The target is the bacterial 3-hydroxyacyl-[acyl-carrier-protein] dehydratase FabZ: MSKYAIPSKVFLEMGGWRPPLLMVDRIDDFKYGPNGYVQVIKHVTYNDPYLAGHFPEDPIMPGAIISEIFGQASEYLSFLTDICDLYRERYNESLHSLRDIRGKIYDDNMRDIIRTRRAQVRGVLAAQNLKFKDTAWPGDTIEVVSKLAFADEKGFKHYSVSAHVGKRLISQGTIINYREVNL

The starting binder is a 63-residue minibinder: GFEEIIERFEELAEEAEESGNFDILMDAFDEFSKENDDDSEETDELYAEVQSIMREAWRRINQ

Computed backbone of the complex, before any changes:
Amino acid sequence: MSKYAIPSKVFLEMGGWRPPLLMVDRIDDFKYGPNGYVQVIKHVTYNDPYLAGHFPEDPIMPGAIISEIFGQASEYLSFLTDICDLYRERYNESLHSLRDIRGKIYDDNMRDIIRTRRAQVRGVLAAQNLKFKDTAWPGDTIEVVSKLAFADEKGFKHYSVSAHVGKRLISQGTIINYREVNL
Amino acid sequence: GFEEIIERFEELAEEAEESGNFDILMDAFDEFSKENDDDSEETDELYAEVQSIMREAWRRINQ
Repeated sequence: MSKYAIPSKVFLEMGGWRPPLLMVDRIDDFKYGPNGYVQVIKHVTYNDPYLAGHFPEDPIMPGAIISEIFGQASEYLSFLTDICDLYRERYNESLHSLRDIRGKIYDDNMRDIIRTRRAQVRGVLAAQNLKFKDTAWPGDTIEVVSKLAFADEKGFKHYSVSAHVGKRLISQGTIINYREVNL
Repeated sequence: GFEEIIERFEELAEEAEESGNFDILMDAFDEFSKENDDDSEETDELYAEVQSIMREAWRRINQ
């Protein structure tokens, strides 16, 4: 596990999901800014409950689950970006990376920002346009990258997303999330 | 260079607006982001310009 891995207790506070819908096993990388991105990891296991039905005796990662991973990754990108913005606004300190966030993770100030912002965000999938190029199987580690292409003034955020197992491109495309911050 | 990238996105934005097909801009962004992944301030500024072009094209397509 990366030296900068977010501890499980705090990681669960960052997301709006719980098992079995929580699809992201960890945030592996993050970069703040206009060229920012997030990388998240999903480990595919025989014990993943959706594989029992997709398909019996022939488990393969469903495209619908890859789509859910893209949505969760994209929200992690926006959430971590918000955390950096809020930290700068309140404490006049710029955070740019997963390392920077990890370095603050035990501070009460950072924990308060995380919990408060998580409670303020409502997000739903508005649209997707995805291509599925290859298959992931039990035993694979899926690396998912999300980049914010742009955001409009109405709360819609357009993300460019991709999923790889090693060098194999599994899926790529666009996720549009409607994201609302209720102060 | 940067001028060529901006010109390409402006041309694609015109095409997207005429056709109603925004996917051509998203495909171009995907390629652009793979080719321009360094941490320079100049690259950050380029991203901001590209994103502004894409946002305006989206707005015009959807009015």

The site lies mostly on target strands and takes in K31, N129, the stretch from K147 to D152, H158 to S160, Q172, T174 and I176, together with loop residues P34 and N35. The binder meets it with helix 2, helix 3 and the loop between them. All structures and binding effects described here are computed, and none is measured. Each variant edits the running best, which at first is the starting binder.

The first variant is F22Y+Y47F. Binder F22, in helix 2, rests against target F150, while Y47, in helix 3, lies against target P34 and N35. Predicted binding with F22Y+Y47F worsens, and neither edit is kept. Both new rings retain the old partners, so the contacts do not explain the loss. One ring gains a hydroxyl and the other loses one, and their effects cannot be separated.

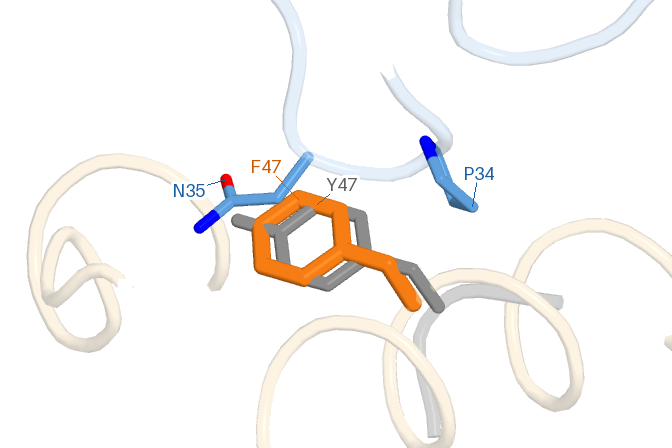
Binder edit Y47F beside target P34 and N35, with the old side chain in gray, the new one in orange and target residues in blue. Here and below, any dashes link polar atoms that lie close in one sampled model; the text counts only contacts that most of the models share.

In F29S+D39F, the edits replace a helix 2 ring that covers target L148, A149 and S160, and a loop carboxylate that forms a salt bridge with target K31. Modelled binding of the target deteriorates sharply, and the running best stands. Binder S29 only grazes target A149, F39 meets target K31 without a charge to pair with it, and binder S33 loses a hydrogen bond to target K147. Removing a large nonpolar surface from the strand is a plausible cause, although the salt bridge disappears at the same time.

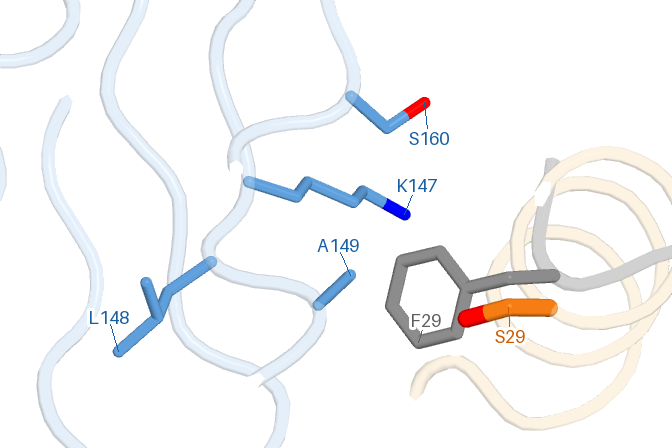
Binder edit F29S with target K147, L148, A149 and S160.

D39E alone lengthens the binder's salt-bridge partner for target K31 by one methylene. One would expect this variant to bind about as tightly as the running best, and it is not adopted. E39 still lies against the lysine but no longer forms the bridge. That ion pair therefore seems dispensable here, at least while the side chain remains acidic.

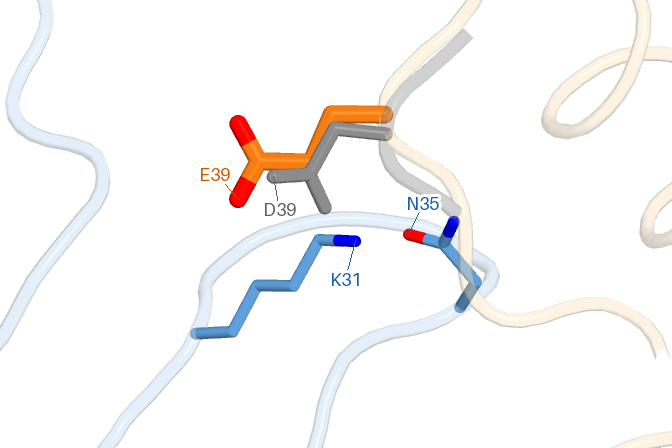
Binder edit D39E with target K31 and N35.

D44V+Y47I alters helix 3, where D44 touches target P34 and hydrogen-bonds to target N35, and Y47 contacts the same pair. The resulting complex is predicted to be about as tight as before, so the running best is unchanged. V44 keeps the proline contact but cannot make the hydrogen bond, I47 keeps both partners, and the backbone of binder N36 gains a hydrogen bond to target N35. This target loop apparently does not require an aromatic ring at binder position 47.

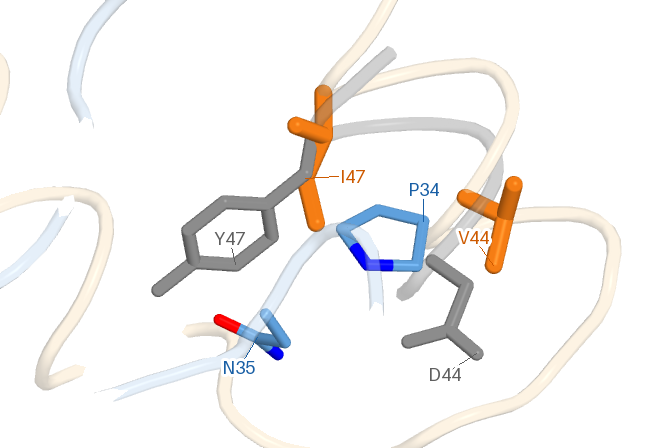
Binder edits Y47I and D44V with target P34 and N35.

M26L+Y47L places leucine at two sites: that of M26, which reaches from helix 2 to target A149, S160 and T174, and that of Y47, beside target P34 and N35. Predicted binding worsens greatly, and the pair is discarded. The model cannot place this binder reliably, leaving no contacts to interpret. Since position 47 has accepted isoleucine, suspicion falls on the loss of methionine, though neither edit is isolated.

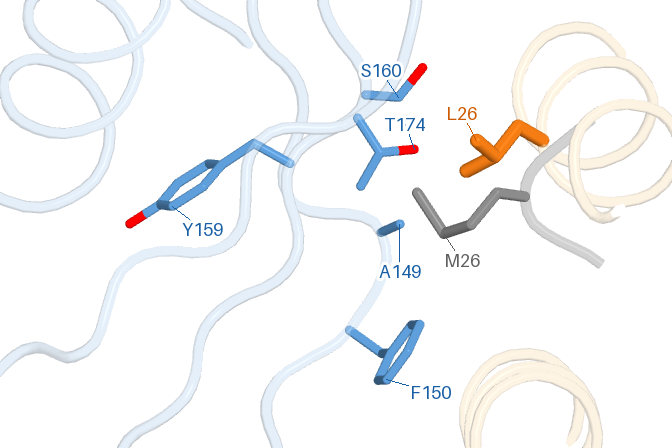
Binder edit M26L with target A149, F150, Y159, S160 and T174.

D44Q exchanges the aspartate that touches target P34 and hydrogen-bonds to target N35 for a longer, neutral amide. Computed binding of the target improves, and this variant becomes the running best. Q44 merely brushes the two loop residues, so added contact does not account for the gain. Glutamine favors a helix more than aspartate or valine does, which may help, as may the removal of a charge beside proline.

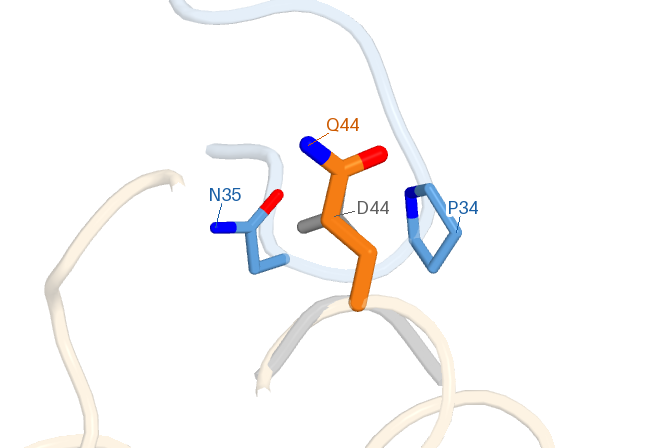
Binder edit D44Q with target P34 and N35.

D37N+M54F changes loop residue D37, whose backbone hydrogen-bonds to target K31, and helix 3 residue M54, which leans on target F150. One would expect this variant to bind far more weakly, and it is set aside. The binder shifts position: the N37 backbone now bonds to target K131, F54 meets target A64 and I65, and binder F29 leaves target L148. A rigid ring may fit poorly where methionine lay, but the loop edit could also contribute.

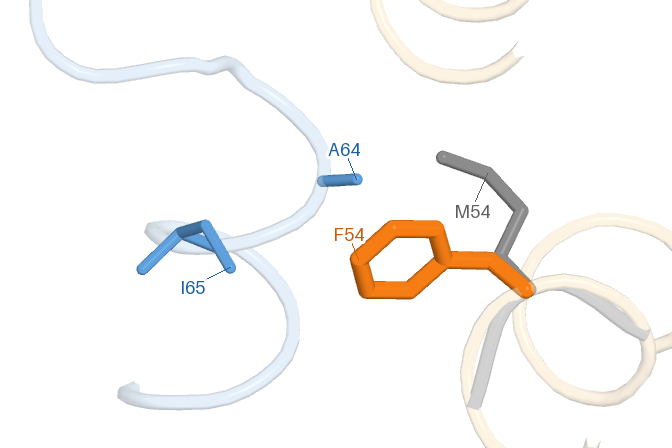
Binder edit M54F with target A64 and I65, the earlier binder superposed on the variant's pose.

Y47T+M54L shortens two helix 3 side chains, the tyrosine against target P34 and N35 and the methionine against target F150. The modelled complex is likely little different in strength from that of the running best, which stays in place. T47 and L54 both preserve the old contacts. Position 47 thus appears to tolerate even a small polar residue, and an aliphatic chain seems sufficient at 54.

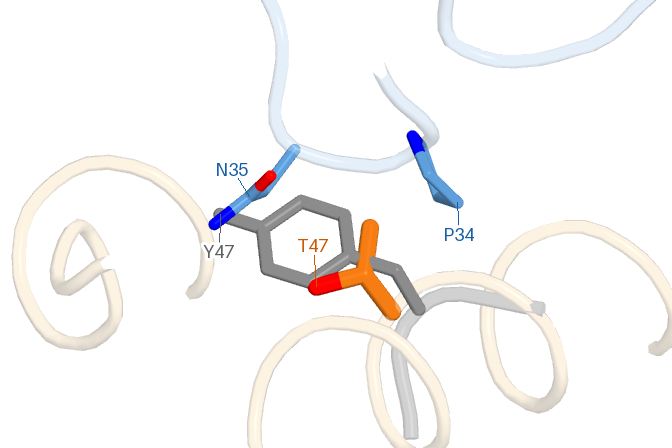
Binder edit Y47T with target P34 and N35.

D38F+M54F introduces rings at loop residue D38, whose backbone hydrogen-bonds to target N35, and at M54, next to target F150. Predicted binding worsens severely, and neither edit is retained. No trustworthy arrangement of the complex emerges. Both variants containing F54 fare badly whereas leucine is tolerated, which suggests limited room for a ring, although M54F is never tested alone.

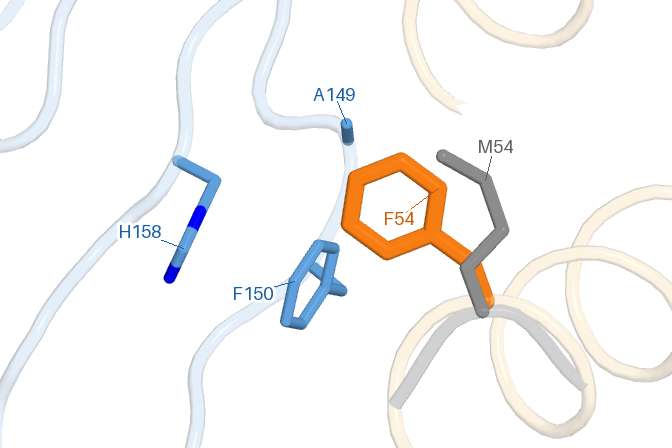
Binder edit M54F with target A149, F150 and H158, the variant superposed on the earlier design's pose.

D23Q+M26L edits helix 2, where D23 hydrogen-bonds to target N129 and M26 spans target A149, S160 and T174. Computed binding of the target deteriorates greatly, so the running best is kept. Q23 maintains the hydrogen bond, but L26 retains only target T174, and binder F29 loses target S160. As in the earlier L26 variant, the likelier culprit is branched leucine, which may be unable to stretch across the strands as methionine does.

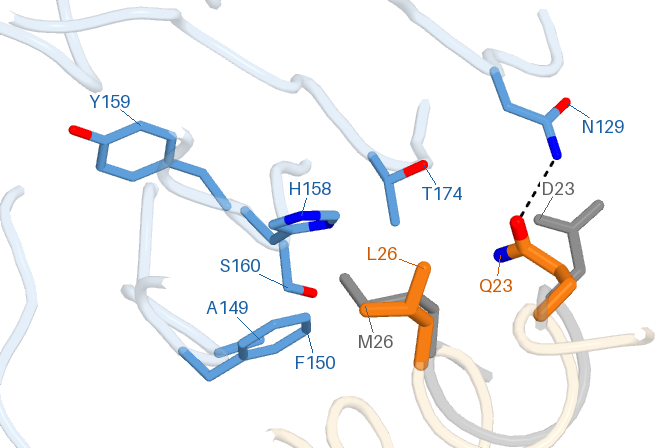
Binder edits M26L and D23Q with target N129, A149, F150, H158, Y159, S160 and T174.

D37T+A48R replaces the loop aspartate whose backbone bonds to target K31 and a helix 3 alanine with no consistent target contact. One would expect this variant to bind more tightly, and it becomes the running best, carrying D44Q with it. T37 preserves the backbone bond, R48 reaches target P34, and binder D39 gains a hydrogen bond to target N35. The long arginine chain and a better seated loop could each help, and the credit cannot be divided.

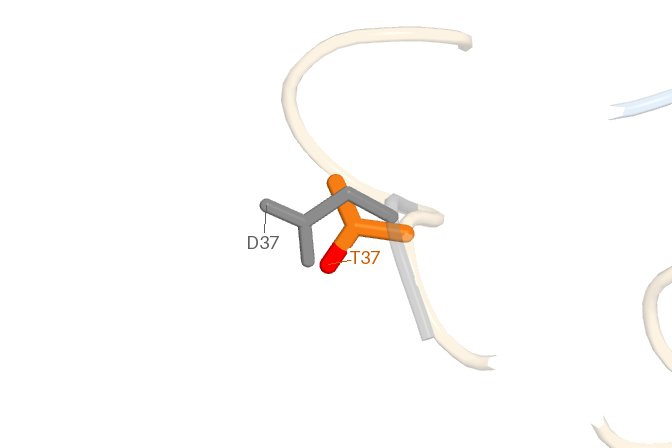
Binder edit D37T, with no target residue near enough to be drawn.

In D39E+Q51D, the first edit falls on the aspartate now bonded to both target K31 and N35. The second falls on helix 3 residue Q51, which touches target A149 and hydrogen-bonds to the backbone of target P34 and L148. The predicted complex is much looser than with the running best, and the edits are dropped. E39 only rests against target K31, while D51 contacts target F150 and makes neither backbone bond. The earlier neutral result for D39E points toward the short, helix-disfavoring aspartate at 51, but D39 now has an extra hydrogen bond to lose.

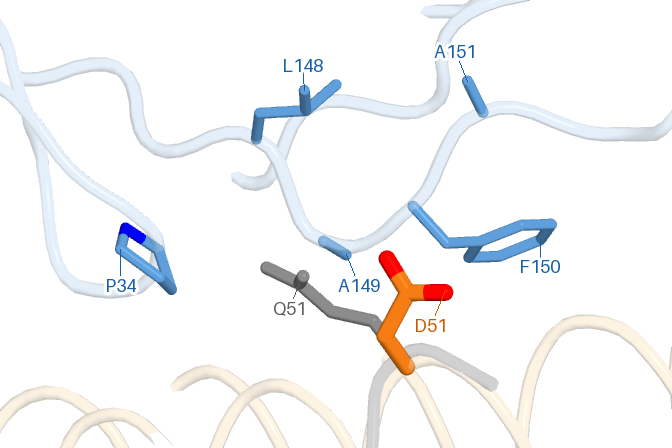
Binder edit Q51D with target P34, L148, A149, F150 and A151.

M26K+D39L puts a charge in place of the methionine over target A149, S160 and T174, and removes the carboxylate that engages target K31 and N35. Predicted binding worsens markedly, and the running best stands. K26 contacts only target T174 and L39 only target K31, and a hydrogen bond gained between binder D30 and target S160 does not compensate. Lysine is long and flexible like methionine, but its charged tip probably resists burial against the strands. The lost loop bonds may add to the cost.

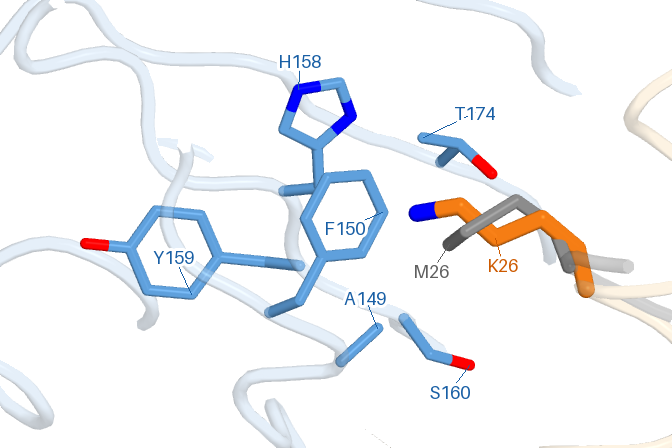
Binder edit M26K with target A149, F150, H158, Y159, S160 and T174.

F29E alone replaces the ring over target L148, A149 and S160 with a carboxylate. Modelled binding of the target deteriorates drastically, and the edit is rejected. The binder no longer has a dependable placement. This single edit shows the importance of position 29 and, with the earlier serine variant, suggests that the patch needs a large nonpolar cover.

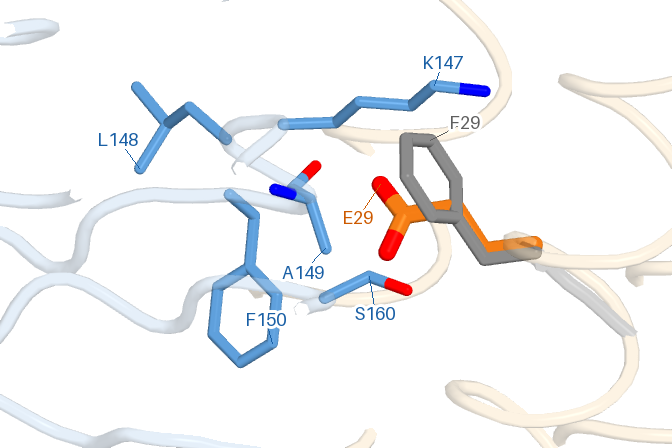
Binder edit F29E with target K147, L148, A149, F150 and S160, the variant superposed on the earlier design's pose.

D30S+Q51E changes helix 2 residue D30, by now only in light contact with target S160 and Q172, and Q51, which touches target A149 and bonds to the backbone of target P34 and L148. One would expect this variant to bind more tightly, and it becomes the running best. S30 remains peripheral, and E51 trades the backbone bonds for contact with target F150. Binder F29 also gains target K147, and binder M54 gains target A149. Closer packing may explain the improvement, though neither edit can be credited alone. Since E51 and D51 both lack the backbone bonds, losing them is unlikely to explain the D51 result by itself.

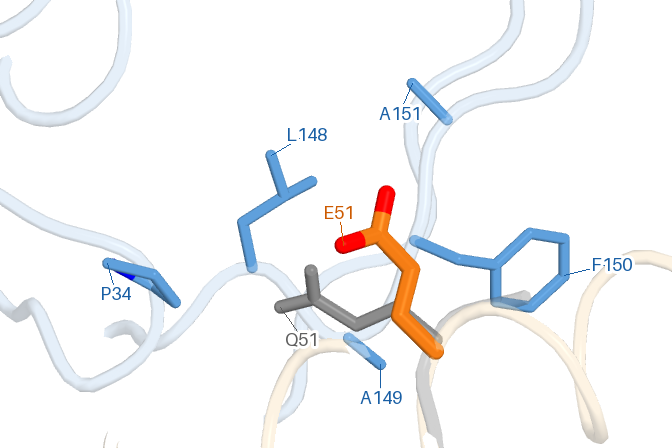
Binder edit Q51E with target P34, L148, A149, F150 and A151.

The overall best design carries D30S+D37T+Q44 in place of D44, along with A48R+Q51E: GFEEIIERFEELAEEAEESGNFDILMDAFSEFSKENTDDSEETQELYREVESIMREAWRRINQ

It is predicted to bind far more tightly than the starting binder, and its interface is modelled with confidence.

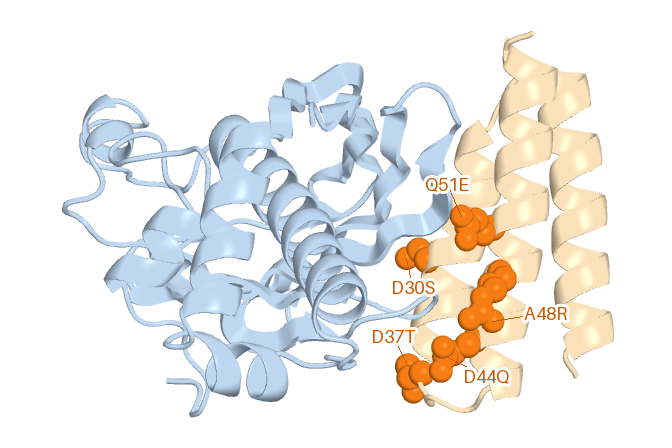
The final complex, with the target in pale blue, the binder in pale orange and side chains that differ from the start as orange spheres.

The predictions favor a nonpolar core over the target strands. Binder F29 covers target K147, L148, A149 and S160, and flexible M26 spans target A149, S160 and T174. Binder F22, M54, R55 and W58 surround target F150, with methionine or leucine suiting position 54. Around this core, binder D23 hydrogen-bonds to target N129, S33 to target K147, and R55 to the backbone of target A151, though their individual value is not established.

The predicted gains come from the rim: glutamine at binder position 44, threonine at 37 together with arginine at 48, and serine at 30 together with glutamate at 51. Position 47 accepts varied side chains, and an acid at 39 is the safer choice beside target K31. The predictions argue most directly against a charge at 29. From paired edits, they also disfavor serine at 29, leucine or lysine at 26, phenylalanine at 54 and aspartate at 51.